Biochemist: Our starting design is an 83-residue minibinder against lymphocyte antigen 86 from Cypriniformes.

The target sequence is: MKTYFNMLLFLILGLVQMDRAHSQDPQWPLHTICNSNKLTVTYRSCVISDPLQDVGVSFLPCPNKLTDPTTVRIAFILRQSITEFYSSIKLFLNGLHVWGVDEPLCLPQFPRFTFCGSRRGEMITFEMLIKSKVDLPLKGDFNLMVHGINQDGFQIACVNATLSFW

The starting binder is: MALTEEEREKILNYARELLEEAKEKGVDPETIKEVWKVVKELARLYIEIKSEDSEDSEDNDSFAEELVKELDQILKENYGLDV

How does it sit on the target?

Structural biologist: Every structure and change in binding here is predicted rather than measured. Binder helix 1 lies along target residues G95 to G100, mostly a strand. Helix 2 covers the target's hydrophobic L91, W99 and F142, follows its loop from K133 to L138, and forms salt bridges with its E103 and R112. Helix 3 pairs D61 with target K133. This design is our baseline until a variant improves on it.

Biochemist: Binder L45, in helix 2, only grazes target S132. Does L45M raise, lower or preserve binding?

Structural biologist: It is predicted to preserve it. Methionine also just brushes S132, while binder E41 loses target P137 and binder E48 loses its hydrogen bond to the target's K133 backbone. The longer side chain seems to find nothing new, and leucine stays.

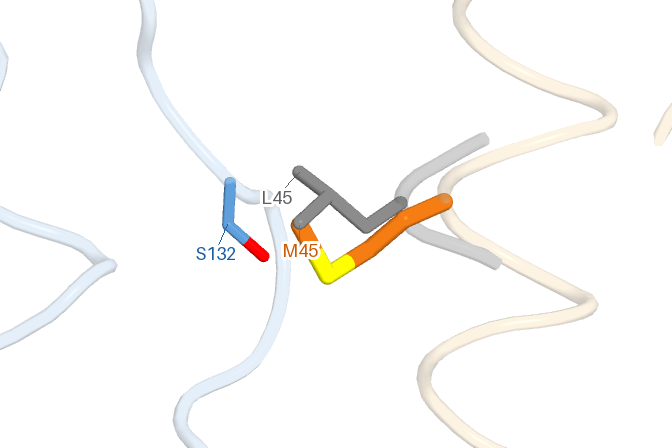
L45M beside target S132, with the old side chain gray, the new one orange and target residues blue. These views use one predicted model apiece and draw its polar contacts as dashes; only those that persist from model to model count as bonds in the text.

Biochemist: Y46, in helix 2, rests against target W99 and V101 and hydrogen-bonds to E103. After Y46K, how well does the design bind?

Structural biologist: Probably less well than before. Lysine keeps only W99, and packing shifts elsewhere along helix 2. Although it could in principle pair with E103, it does not, and a slender chain likely covers this surface less well than a ring.

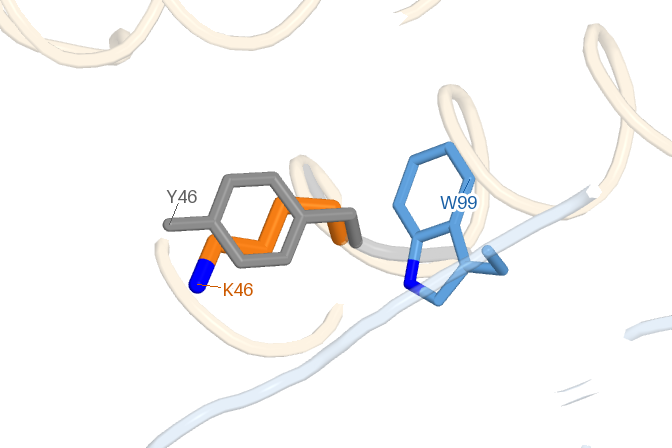
Y46K with target W99, the old binder superimposed on the new pose.

Biochemist: L18, in helix 1, touches target V98. Does binding get worse or better with L18R?

Structural biologist: Most likely neither. Arginine keeps V98 and adds packing and a hydrogen bond with target H97. However, binder K25 loses its bond to the target's G95 backbone, and binder E34 and K37 lose their loop contacts. The gains and losses may cancel, and L18 stays.

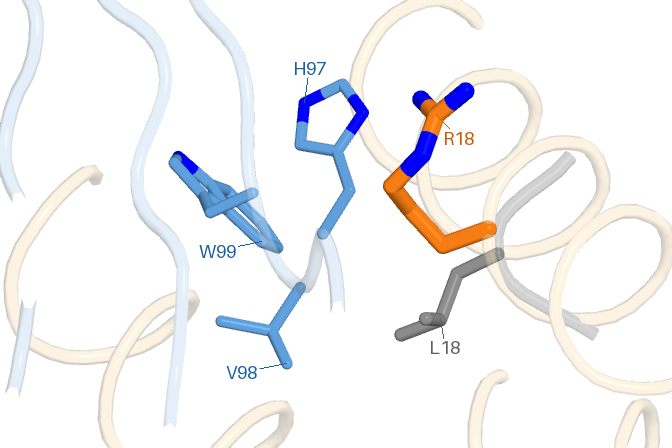
L18R with target H97, V98 and W99.

Biochemist: E34, in helix 2, lies against target L138. Does the E34D variant bind less well than the baseline?

Structural biologist: No, just as well in the prediction. The shorter aspartate hardly reaches L138, which suggests that this contact contributes little. The baseline stands.

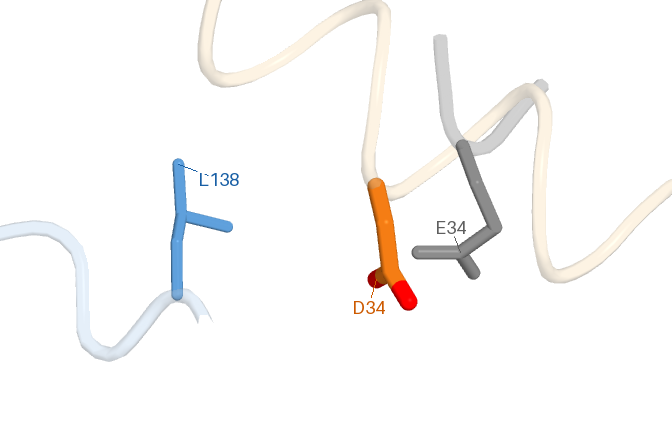
E34D with target L138.

Biochemist: K50, in helix 2, lies against target E103 and forms a salt bridge with it, but is also near the target's positive R112. Does K50E give better affinity?

Structural biologist: No, poorer predicted affinity. Glutamate finds no lasting partner, not even R112, and binder K37 loses target P137. Giving up the E103 bridge probably costs more than any relief from repulsion is worth.

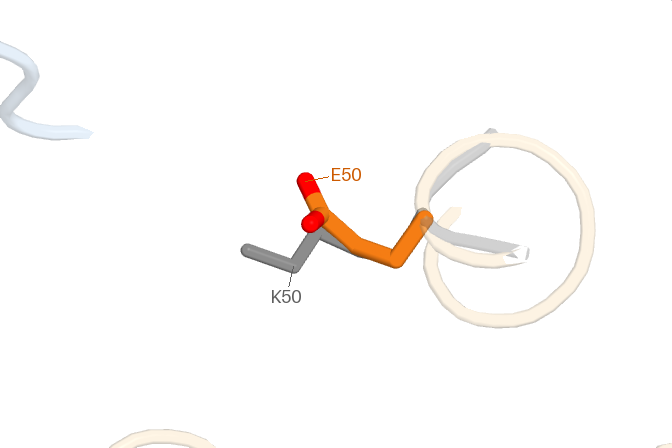
K50E, with the old binder superimposed on the new pose and no target residue near enough to draw.

Biochemist: E41, in helix 2, contacts V134 and P137 in the target's loop. Would E41Q be a gain or a loss?

Structural biologist: A predicted gain, and this becomes the baseline. Glutamine keeps those contacts and hydrogen-bonds to the backbone of target D135. Its amide can donate a hydrogen bond where a charged carboxylate cannot, which may explain the improvement. Binder L45 also gains target V134, while E34 loses target L138, and K37 and V38 lose target P137.

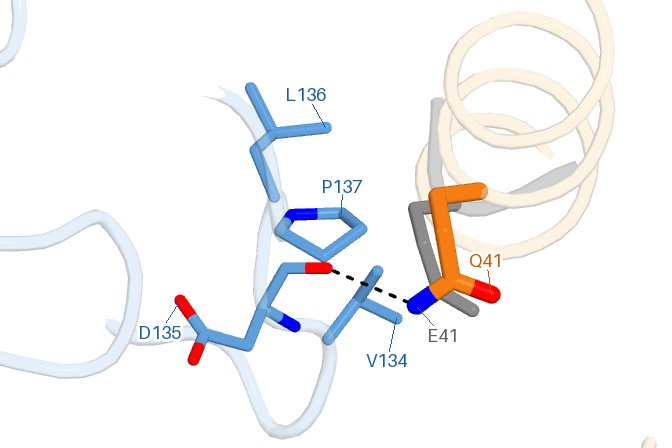
E41Q with target V134, D135, L136 and P137.

Biochemist: In this baseline, Y14 in helix 1 sits against target G100 and hydrogen-bonds to its backbone. Does Y14L raise, lower or preserve binding?

Structural biologist: It raises predicted binding, so the baseline now carries E41Q and Y14L. Leucine stays against G100 without the hydrogen bond, and binder L42 gains target L136. A smaller hydrophobic side chain may let the helices settle more favorably, though the contacts alone don't establish that.

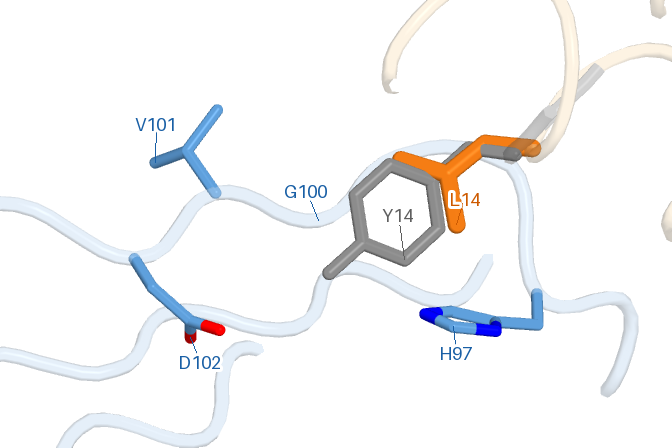
Y14L with target H97, G100, V101 and D102.

Biochemist: K10, in helix 1, has no persistent contact with the target. How well does the design bind after K10Q?

Structural biologist: Probably about as well as before. Glutamine finds no partner either, so the charge here appears to matter little. K10 stays.

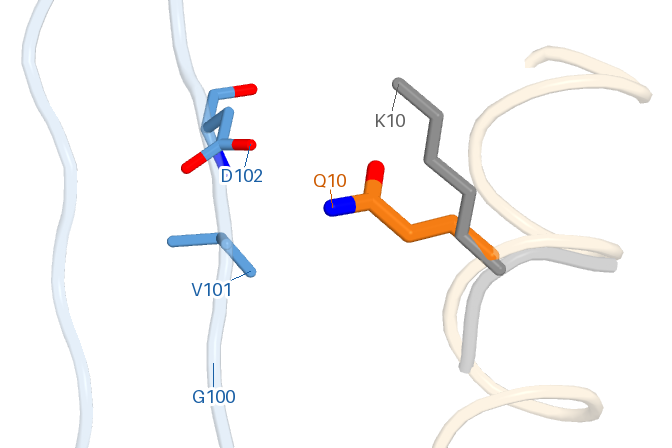
K10Q with target G100, V101 and D102.

Biochemist: K37, in helix 2, no longer has a stable hold on the target. Is binding worse or better with K37R?

Structural biologist: Worse, most likely. Arginine makes no stable contact itself. Elsewhere, binder E21 loses a hydrogen bond to the target's H97 backbone, and binder R44 and L45 lose target V134 and L66, respectively. The effect looks indirect, and the contacts don't show how it arises.

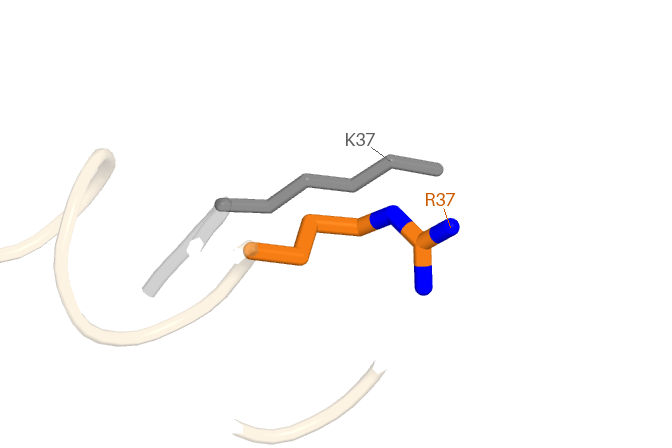
K37R, with no target residue near enough to draw.

Biochemist: Binder K50 still forms its salt bridge with target E103. Does the K50A variant bind less well than the baseline?

Structural biologist: Yes, less well, by prediction. Alanine doesn't engage the target, and binder Q41 loses its hold on target V134 and D135. New packing elsewhere against target L93, L96 and V98 apparently cannot compensate, nor can separating binder E7 from the like charge of E103. Reversing and removing the charge both hurt, which points to the salt bridge.

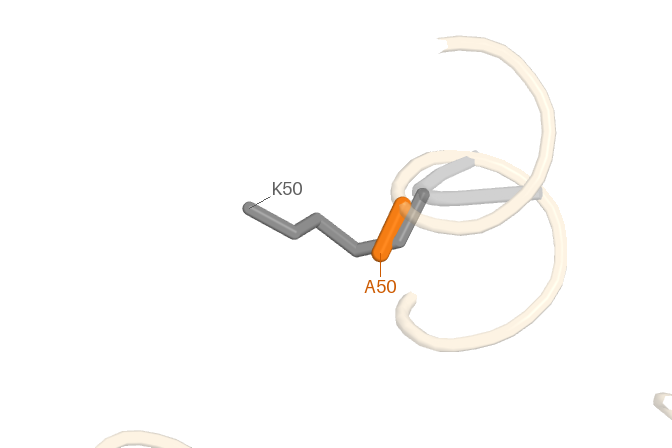
K50A, with the old binder superimposed on the new pose and no target residue within drawing range.

Biochemist: E48, in helix 2, nestles against target S132 and K133, hydrogen-bonding to the serine and to the lysine's backbone. Does E48D improve affinity?

Structural biologist: No, the computed affinity is poorer. Aspartate only skims target K133 and V134, and binder Q41 again loses its loop contacts, although V39 gains target V98. The charge is unchanged, so reach is the likely problem: the side chain is a methylene shorter.

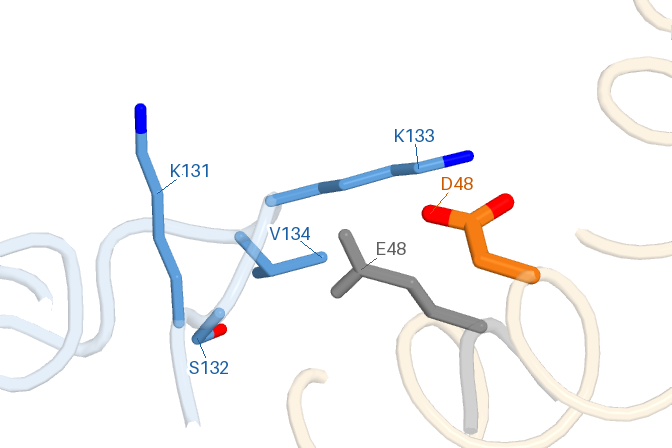
E48D with target K131, S132, K133 and V134.

Biochemist: R44, in helix 2, leans on target V134. Would R44Q be a gain or a loss?

Structural biologist: A predicted loss. Glutamine doesn't hold V134, and the bond from binder Q41 to target D135 disappears. Binder L42 and L45 also lose target L136 and L66, respectively. Arginine's long side chain may help seat the loop against the helix.

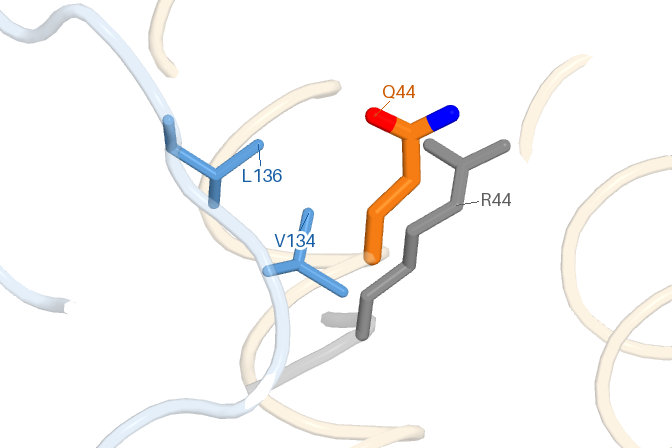
R44Q with target V134 and L136.

Biochemist: D53, in helix 2, pairs with target R112 in the starting design but has no regular partner in this baseline. Does D53E raise, lower or preserve binding?

Structural biologist: It is expected to preserve it. The longer glutamate forms a salt bridge with R112, but the attraction may be offset by the cost of shedding water and ordering flexible side chains. D53 stays.

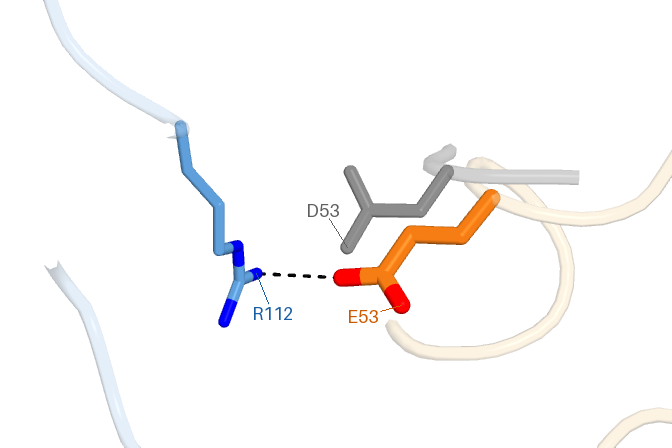
D53E with target R112.

Biochemist: Binder E34 now lacks any consistent target contact. After E34Q, how well does the design bind?

Structural biologist: Probably about as well as before. Glutamine restores packing against target L138, but as with E34D, that contact seems to count for little. The change is not kept.

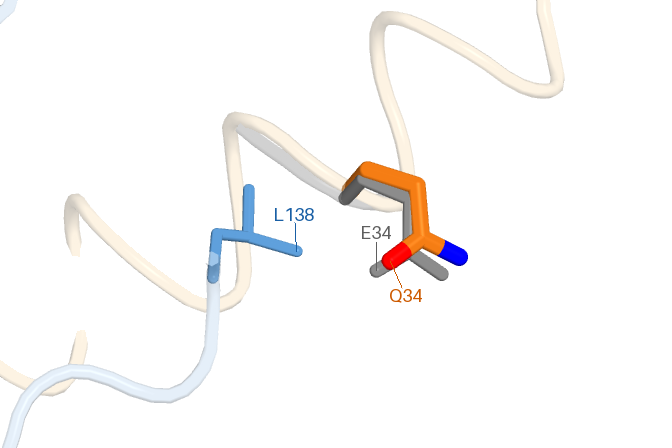
E34Q with target L138.

Biochemist: K25, in helix 1, hydrogen-bonds to the backbone of target G95. Does binding get worse or better with K25R?

Structural biologist: Most likely neither. Arginine keeps that bond and adds packing against target L96, while binder E21 loses its bond to the target's H97 backbone. It may be an even trade, and lysine stays.

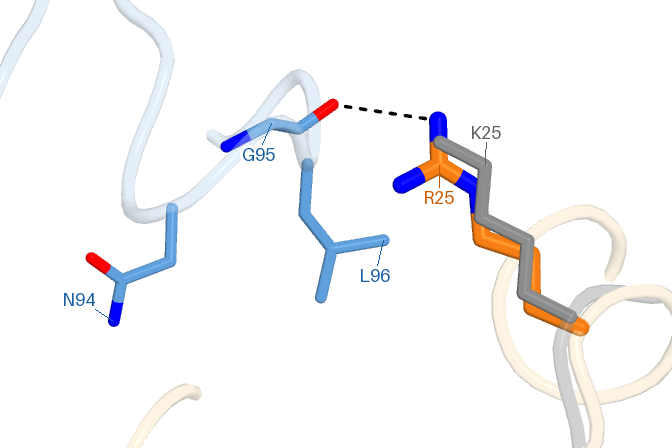
K25R with target N94, G95 and L96.

Biochemist: Which design comes out best overall?

Structural biologist: The one carrying E41Q and Y14L. It is predicted to bind far better than the starting design, and its interface is modelled with confidence.

Its sequence is: MALTEEEREKILNLARELLEEAKEKGVDPETIKEVWKVVKQLARLYIEIKSEDSEDSEDNDSFAEELVKELDQILKENYGLDV

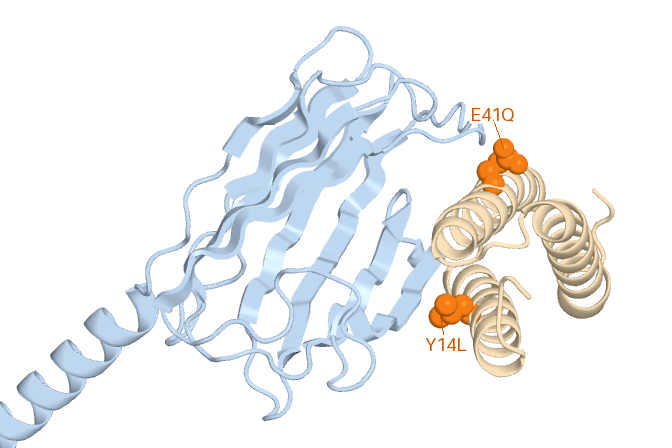
The final complex, with the target pale blue, the binder pale orange and the side chains changed by Y14L and E41Q as orange spheres.

Biochemist: What does this target want from a binder?

Structural biologist: The predictions favor a hydrophobic face over the target's strands. Binder I11, L42, A43 and Y46 gather around target W99, L18 meets target V98, and V38 covers target L93, L138 and F142. Position 46 does better with tyrosine than lysine, while position 14, against target G100, does better with leucine than tyrosine.

Around that face, they favor polar side chains with suitable reach and chemistry: glutamine at 41 for the target's D135 backbone, arginine at 44 against its V134, glutamate at 48 for its S132 and K133, and lysine at 50 opposite its E103.

They disfavor shortening binder E48, replacing R44 with glutamine, removing or reversing the charge of K50, and putting arginine at 37. The changes tried at binder positions 10, 18, 25, 34, 45 and 53 leave predicted binding about the same, even where they add a contact, so a new contact is best judged alongside what happens across the rest of the interface.